# Fitting a nanobody to a ketosteroid isomerase-like protein

This site on a ketosteroid isomerase-like protein from Actinomycetes asks a binder to satisfy oily and polar chemistry at close quarters. A largely aromatic pocket lies between a helix bearing charged side chains and a strand whose backbone offers hydrogen bonds.

The target sequence: MSNHTEFITRYSRFIESTMLDEEAFVAGLPDYITDESVLVEPESLFGRLVGFQGWKQWRQAAADMAVRTGVSFTSSGSEFFENGDTVLHTYDVEFSARENYPDGWRTSLVERYDFADGKIARLTEYYADTAAFLAFLA

The starting nanobody: EVQLVESGGGLVQPGRSLTLSCAASGSDFDDYYTGWYRQAPGKQRELVAAISNRKTIYADSVKGRFTISRDNAKNSIYLQMNSLRPEDTALYYCARIAFSFGGQSYWGQGTQVTVSS

Folding the sequences together gives this model.
Amino acid sequence: MSNHTEFITRYSRFIESTMLDEEAFVAGLPDYITDESVLVEPESLFGRLVGFQGWKQWRQAAADMAVRTGVSFTSSGSEFFENGDTVLHTYDVEFSARENYPDGWRTSLVERYDFADGKIARLTEYYADTAAFLAFLA
Amino acid sequence: EVQLVESGGGLVQPGRSLTLSCAASGSDFDDYYTGWYRQAPGKQRELVAAISNRKTIYADSVKGRFTISRDNAKNSIYLQMNSLRPEDTALYYCARIAFSFGGQSYWGQGTQVTVSS
């Protein structure tokens, strides 16, 4: 496991532990990003979010969705592909049941991490089917 | 291997109380949110309450009636359910839920709560 992969693991745990606690999220965020870091979501979602304010916006939306819907995520098949300061993290995600999806819904994601100076310079999320994801959450 | 085991479900009359318990093994609660979800017949599974080392969260439908608590020494969480209504009838699951796509969720097998006269 590389230094970048260990960083991604710590970042993921940080996200999970602070998702419902904005104060703790804001306090810890500088360990992982800078105010120049970019989070790139599909354009039909948030598109491009920048810096601490961008990550705060993302956290608020994700937390609101989780509380409102009760939807949860289970990931599997995690793999990492690293070349220099770029890491692709690929995995499958299973979402819990909703009204029109009584058995839940399964999809996959690719997250591209571009590192600079020991922190995330850019994190790009590629959804296998953004339209289906939006339909699932509607 | 994380295992979650629920207990305390049963048949109760409307207006009465019930306490659900969930014992965890294979991991401490740690920084993660652990909580209760429920699924009534013909409905989606929904969050009831969740607790971490810093916060508790409740669904609007149970606020003021249900209380979640955590006992780290026993590696357990509890759901105190007061003023039960027929609409609370459901299969209740204890779960440690991932909120990011890269996380991992663990679910118990569920315990049935039936509120009927």
């Amino acid at each position: 496991m590389s230094n970048h992969t260990e960083f991604i693991t710590r970042y993921s745990r940080f996200i999970e532990s602070t998702m419902l606690d904005e104060e703790a999220f804001v306090a810890g965020l500088p360990d992982y990003i800078t105010d120049e870091s970019v989070l790139v979501e599909p354009e039909s979602l948030f598109g491009r979010l920048v810096g601490f304010q961008g990550w705060k916006q993302w956290r608020q939306a994700a937390a609101d969705m989780a509380v409102r819907t009760g939807v949860s995520f289970t990931s599997s098949g995690s793999e990492f592909f690293e070349n220099g300061d770029t890491v692709l993290h690929t995995y499958d995600v299973e979402f819990s049941a909703r009204e029109n999806y009584p058995d839940g819904w399964r999809t996959s994601l690719v997250e591209r991490y571009d590192f600079a100076d020991g922190k995330i310079a850019r994190l790009t999320e590629y959804y296998a089917d953004t339209a289906a994801f939006l339909a699932f959450l509607a | 291997e994380v295992q979650l085991v629920e207990s305390g479900g049963g048949l109760v009359q409307p207006g009465r109380s019930l306490t659900l318990s969930c014992a965890a093994s294979g991991s401490d609660f740690d920084d993660y949110y652990t909580g209760w979800y429920r699924q009534a017949p013909g409905k989606q599974r929904e969050l009831v309450a969740a607790i971490s080392n810093r916060k508790t969260i409740y669904a609007d439908s149970v606020k003021g009636r249900f209380t979640i608590s955590r006992d780290n020494a026993k590696n357990s969480i509890y759901l105190q359910m007061n003023s039960l209504r027929p609409e609370d009838t459901a299969l209740y699951y204890c779960a440690r839920i991932a909120f990011s796509f890269g996380g991992q969720s663990y679910w118990g097998q569920g315990t049935q709560v039936t509120v009927s006269s």

Residues are numbered sequentially along each chain, without an antibody scheme. Every structure here, and every gain, loss or tie, is a computational estimate rather than a measurement.

Initially, the binder's CDR3 loop puts Phe101 in the pocket, while CDR1 and CDR2 meet the target between Arg13 and Asp21. Each trial makes substitutions in the template, meaning the best design so far.

## The CDR loops across the site

What is the likely effect of Y33I, I97N and A98L? A loss in predicted binding. In the template, Tyr33 rests against target Leu20 and hydrogen-bonds to its backbone, Ile97 only grazes the target, and Ala98 meets target Phe73. The variant cannot be placed reliably, so its contacts are unknown and no single substitution takes the blame.

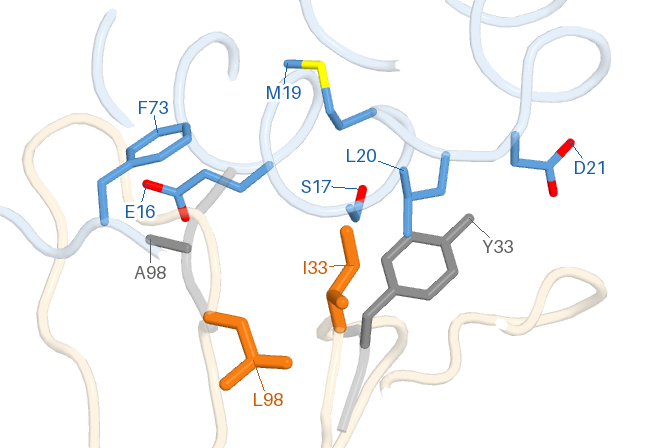
Y33I and A98L near target Leu20 and Phe73, with old side chains gray, new ones orange and target residues blue. The close-ups each come from a single predicted structure, whose polar contacts are dashed; the description keeps to bonds found in a majority of the models.

Do D31S, A98Y and F101Y help or harm binding? Neither, really, in the prediction, and the template stays. Binder Asp31 originally touches target Ser17, while Ala98 and Phe101 both contact target Phe73. The tyrosines add bulk and hydroxyl groups, but the variant's position is too uncertain to explain the tie.

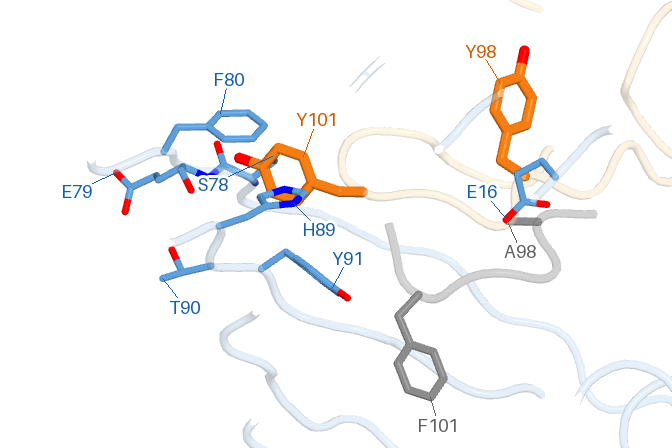
F101Y and A98Y, overlaid on the earlier pose, near target Glu16, His89 and Tyr91.

Does the variant with Y32F and S105I bind less well than the template? Yes, it is predicted to. Binder Tyr32 lies against target Glu16, and Ser105 hydrogen-bonds to the backbone of target Phe73. Both substitutions remove a hydroxyl, which may matter, though no dependable pose shows what replaces these contacts.

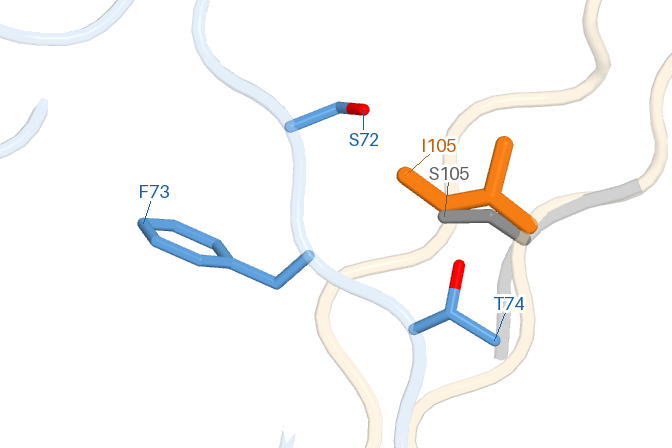
S105I, overlaid on the earlier pose, beside target Ser72, Phe73 and Thr74.

Do K55L, S100Y and S105A weaken or strengthen the association? They weaken it, as modelled. The template's Lys55 meets target Asp21, and its Ser100 and Ser105 hydrogen-bond to target Glu16 and Phe73, respectively. Lost polar partners or crowding by tyrosine could be responsible, but the variant's placement is unresolved.

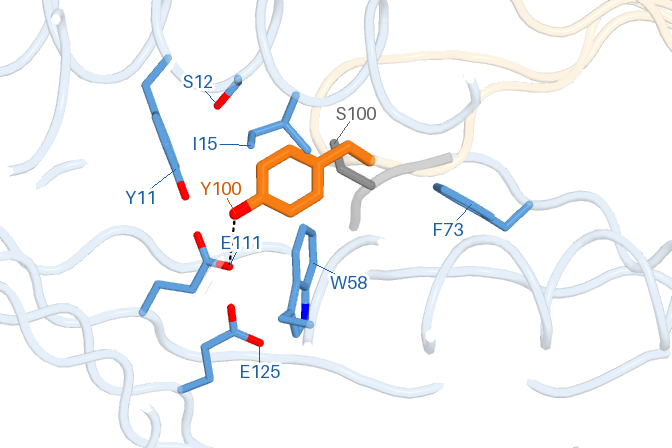
S100Y among target Tyr11, Ser12, Ile15 and Phe73.

What is S100T likely to do? It likely brings a gain in computed binding, and Thr100 enters the template. Threonine keeps serine's backbone and side-chain hydrogen bonds to target Glu16 and adds packing against Ile15 and Glu16. Binder Gly102 also gains a backbone hydrogen bond to target Ser75. The extra methyl group appears to fill spare room without displacing the hydroxyl.

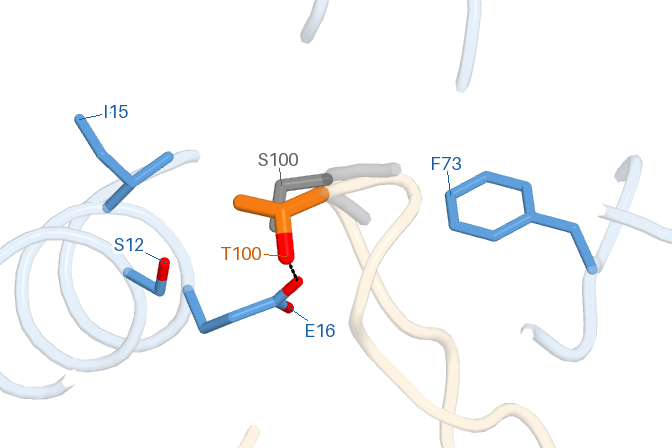
S100T beside target Ser12, Ile15, Glu16 and Phe73.

## The rim of the pocket and the target's Leu20 loop

Plainly put, does D30S help or harm? It harms predicted binding. Asp30 in CDR1 forms a salt bridge with target Arg13 in the starting design, but has no steady contact in the current template. The variant has no trustworthy pose, and the contacts do not explain the loss.

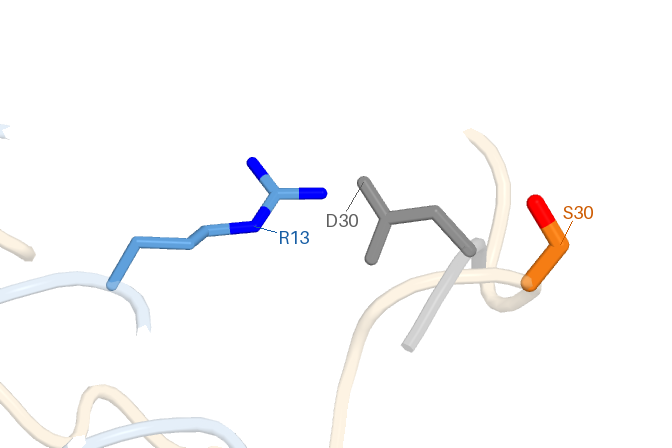
D30S, overlaid on the earlier pose, near target Arg13.

With A98S and G103S, does the nanobody bind less well? Yes, according to the prediction. Binder Ala98 sits against target Phe73, and Gly103 skims target Glu16 and the strand from Phe73 to Ser75. Serine adds polarity at the first position and restricts the backbone at the second. Either could matter, since the new arrangement is uncertain.

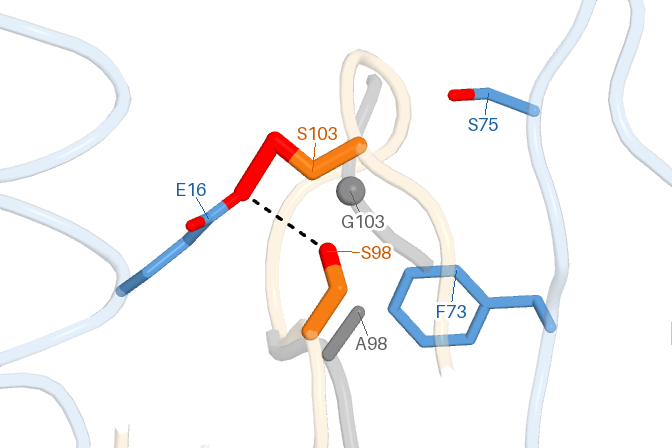
G103S and A98S near target Glu16, Phe73 and Ser75.

Does I57E weaken or strengthen the association? It greatly weakens the modelled association. Ile57 in CDR2 makes a hydrophobic contact with target Leu20. No reliable pose emerges for the variant, but a charged carboxylate is plausibly a poor neighbor for leucine, which cannot replace the water it would shed.

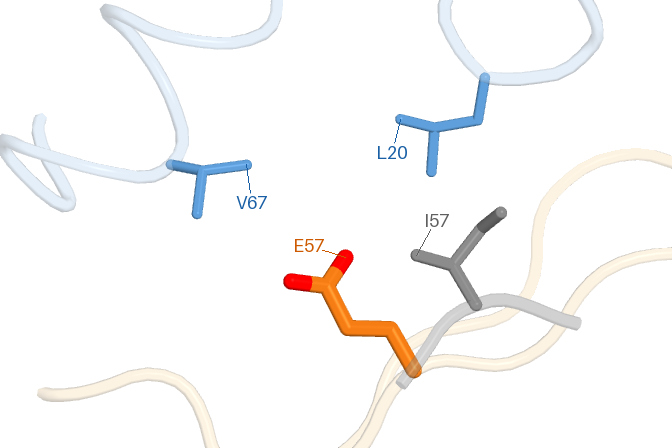
I57E near target Leu20 and Val67.

What effect should we expect from Y33L? A loss in predicted binding. The template's Tyr33 leans on target Leu20, and the leucine variant cannot be positioned with confidence. Since leucine is also hydrophobic, the result suggests that this CDR1 position needs something more, perhaps a ring's reach or flat face.

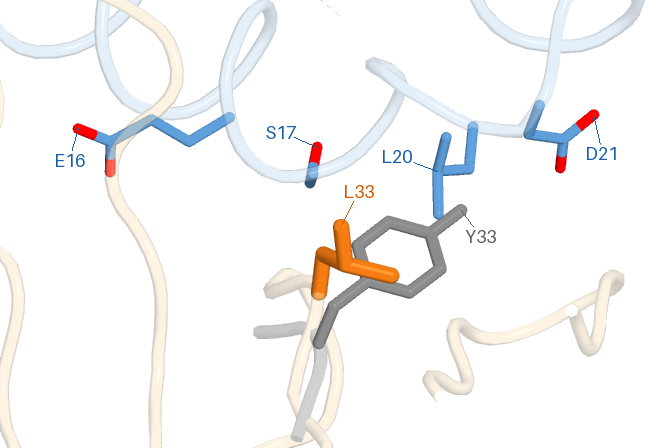
Y33L near target Glu16, Ser17, Leu20 and Asp21.

Is F99K a help or a harm? Neither, in computed terms, so the template keeps Phe99. That residue contacts target Met19, Leu20 and Ala66, and its backbone hydrogen-bonds to Glu16. Lysine only brushes target Glu16, Ser17 and Leu20. The binder adopts a different pose, however, so the tie does not show that lysine suits the original site.

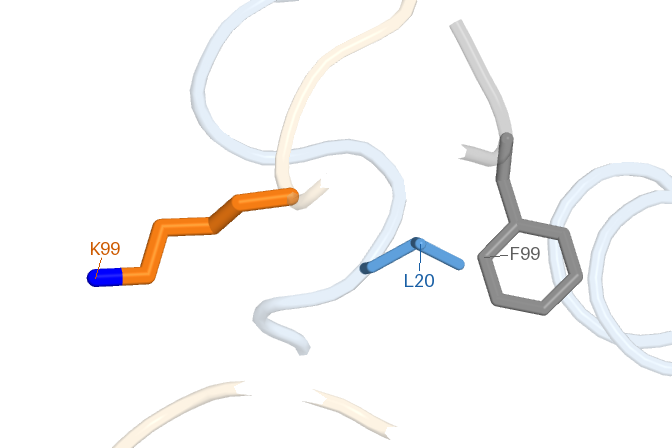
F99K near target Leu20, with the old binder overlaid on the new pose.

Does the variant with Y33W and G103S bind less well than the template? No, it is predicted to bind better, and both substitutions carry forward. Trp33 keeps tyrosine's contact with target Leu20, adds one with Ser17 and hydrogen-bonds to the Ser17 backbone. Ser103, like the glycine, hardly reaches the target. Elsewhere, binder Arg54 gains a salt bridge to target Glu23, while Phe101 loses contact with target Phe95, Tyr127 and Phe133.

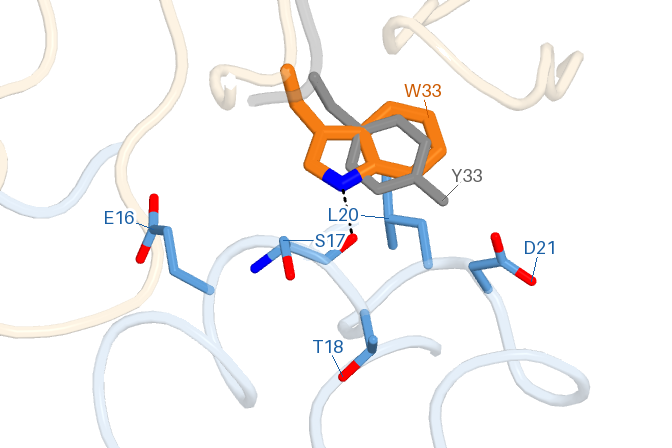
Y33W beside target Ser17, Leu20 and Asp21.

Does the reversal W33Y weaken or strengthen the association? It weakens it sharply in the prediction. Tyrosine still meets target Leu20, but bonds to the backbone of Asp21 instead of Ser17. Binder Phe99 loses its hydrogen bond to target Glu16, and Trp107 its contact with target Ser72. Because Ser103 stays, this trial isolates the value of tryptophan, whose larger ring may help seat the neighboring loop.

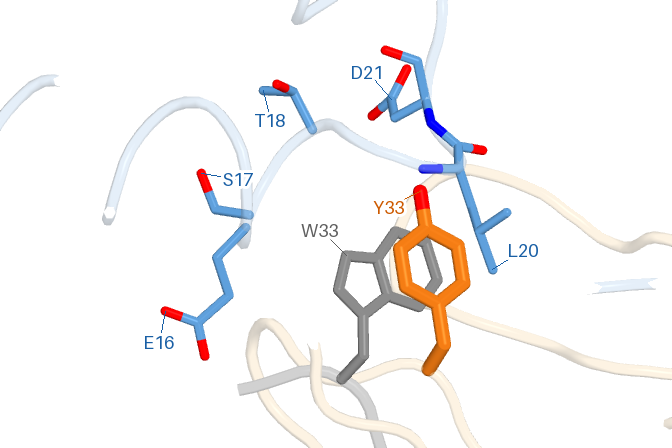
W33Y beside target Ser17, Leu20 and Asp21.

## CDR3 along the strand and in the pocket

What is the likely effect of G102S? A large gain in predicted binding, and Ser102 joins the template. It keeps glycine's backbone hydrogen bond to target Ser75 and adds contact with Tyr91. Binder Phe101 regains target Phe95 and Phe133, and Gln104 gains a hydrogen bond to target Ser75, although Arg54 loses its salt bridge. A small side chain may steady the loop at the pocket.

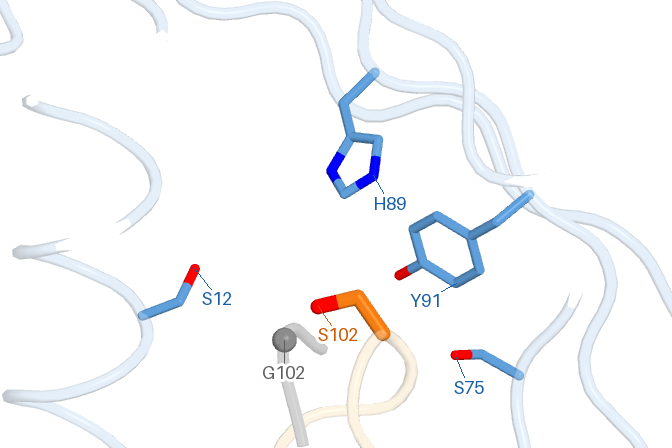
G102S near target Ser75, His89 and Tyr91, with the old binder overlaid on the new pose.

Do S102P and Q104E help or harm? They do great harm to computed binding. Ser102 and Gln104 both hydrogen-bond to target Ser75, whereas their replacements make only glancing contacts. Binder Thr100 also loses a hydrogen bond to target Glu16, and Phe101 its contact with target Phe73. Proline lacks a backbone NH and glutamate a side-chain donor, so either could disrupt the pairing with the strand.

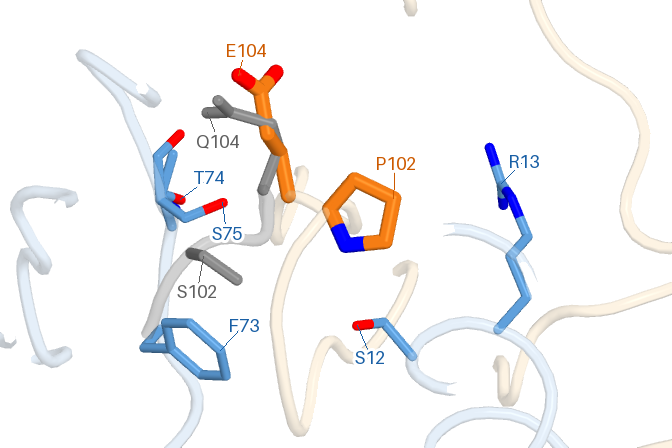
S102P and Q104E near target Arg13, Thr74 and Ser75, with the old binder overlaid on the new pose.

Do D31Y and S105Q make the nanobody bind less well? No, it is expected to bind about as well, and the template stands. Tyr31 trades aspartate's salt bridge with target Arg13 for packing against Arg13 and Glu16. Gln105 keeps the backbone-to-backbone bond with target Phe73, but swaps serine's side-chain bond for packing there. These exchanges may roughly balance.

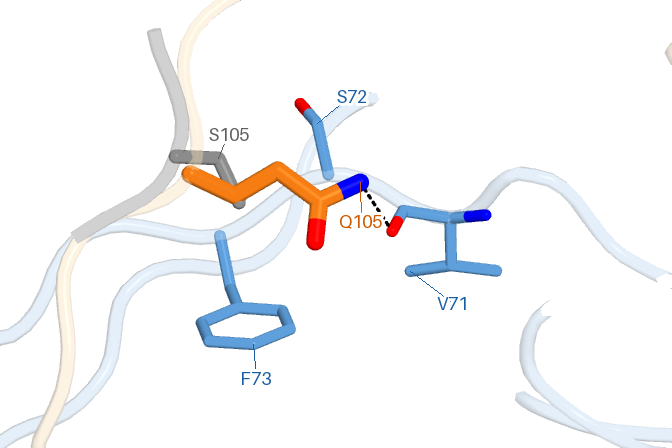
S105Q beside target Val71, Ser72 and Phe73.

Do D30S, I57V and F101L weaken or strengthen the association? They strengthen it, as modelled, and all three are kept. Before and after, binder position 30 has no steady contact and position 57 only grazes target Leu20. Leu101 retains target Phe73, Tyr91, Phe95, Leu109 and Phe133 as neighbors but loses Tyr127. Binder Phe99 gains packing against target Glu16, while Ser105 loses it against target Ser72. A better pocket fit is plausible, but no variant isolates leucine's contribution.

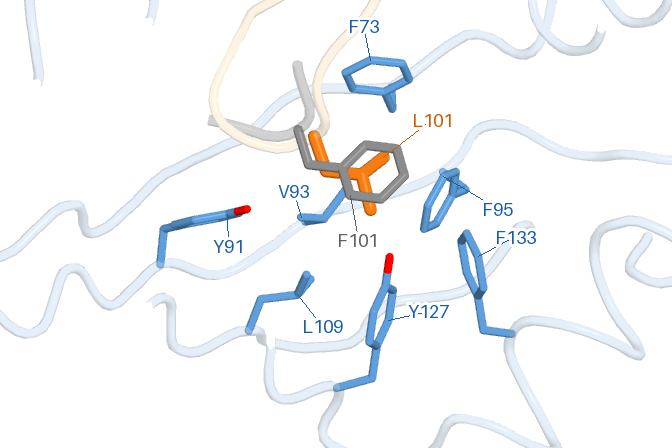
F101L among target Phe73, Tyr91, Phe95, Leu109, Tyr127 and Phe133.

What is L101V likely to do? It brings a large loss in predicted binding. Valine touches target Tyr91, Val93, Phe95 and Leu109, but no longer reaches Phe73 or Phe133. Binder Tyr37 also loses its hydrogen bond to the backbone of target Ala66. The shorter side chain probably leaves the pocket underfilled.

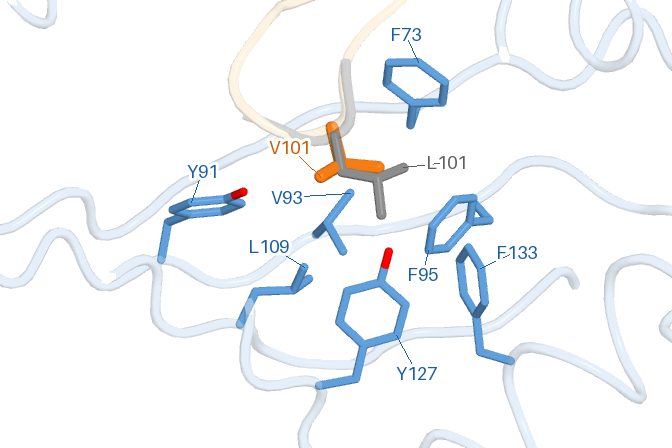
L101V among target Phe73, Tyr91, Val93, Phe95, Leu109 and Phe133.

## The whole interface

The best design carries D30S, Y33W, I57V, S100T, F101L, G102S and G103S. It is predicted to bind far better than the start, with a confidently modelled interface.

Its sequence: EVQLVESGGGLVQPGRSLTLSCAASGSDFSDYWTGWYRQAPGKQRELVAAISNRKTVYADSVKGRFTISRDNAKNSIYLQMNSLRPEDTALYYCARIAFTLSSQSYWGQGTQVTVSS

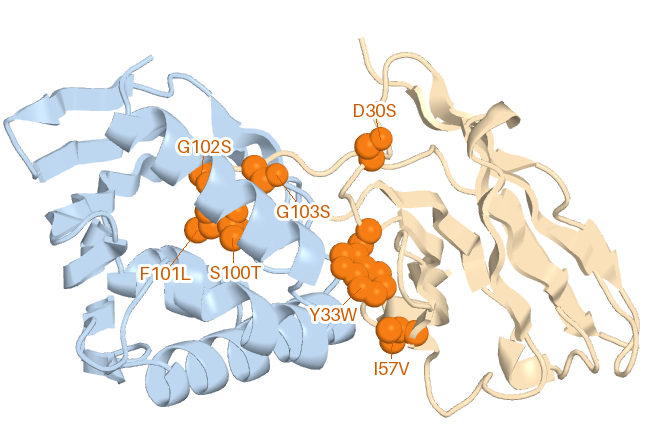
The final complex, with the target pale blue, the binder pale orange and side chains that differ from the start as orange spheres.

What does this target want from a binder? The predictions favor a hydrophobic side chain at position 101 long enough to reach target Phe73 and Phe133, as leucine is. They favor small hydroxyl-bearing neighbors, with Thr100 against target Ile15 and Glu16, and Ser102 against target Tyr91. Binder residues 102 to 105 secure the loop through hydrogen bonds to target Ser75 and Phe73.

Outside the pocket, the predictions favor tryptophan at 33, spanning target Ser17 and Leu20, and a nonpolar residue at 57. In the best design, binder Phe99 also covers target Leu20, Arg54 pairs with target Asp21, and framework residues Tyr37, Arg45, Leu47 and Trp107 meet the target between Ala66 and Ser72.

The substitutions to avoid, on these predictions, are glutamate at 57, leucine or tyrosine in place of tryptophan at 33, valine at 101, and the combination of Pro102 and Glu104, which removes hydrogen-bond donors facing the target's strand.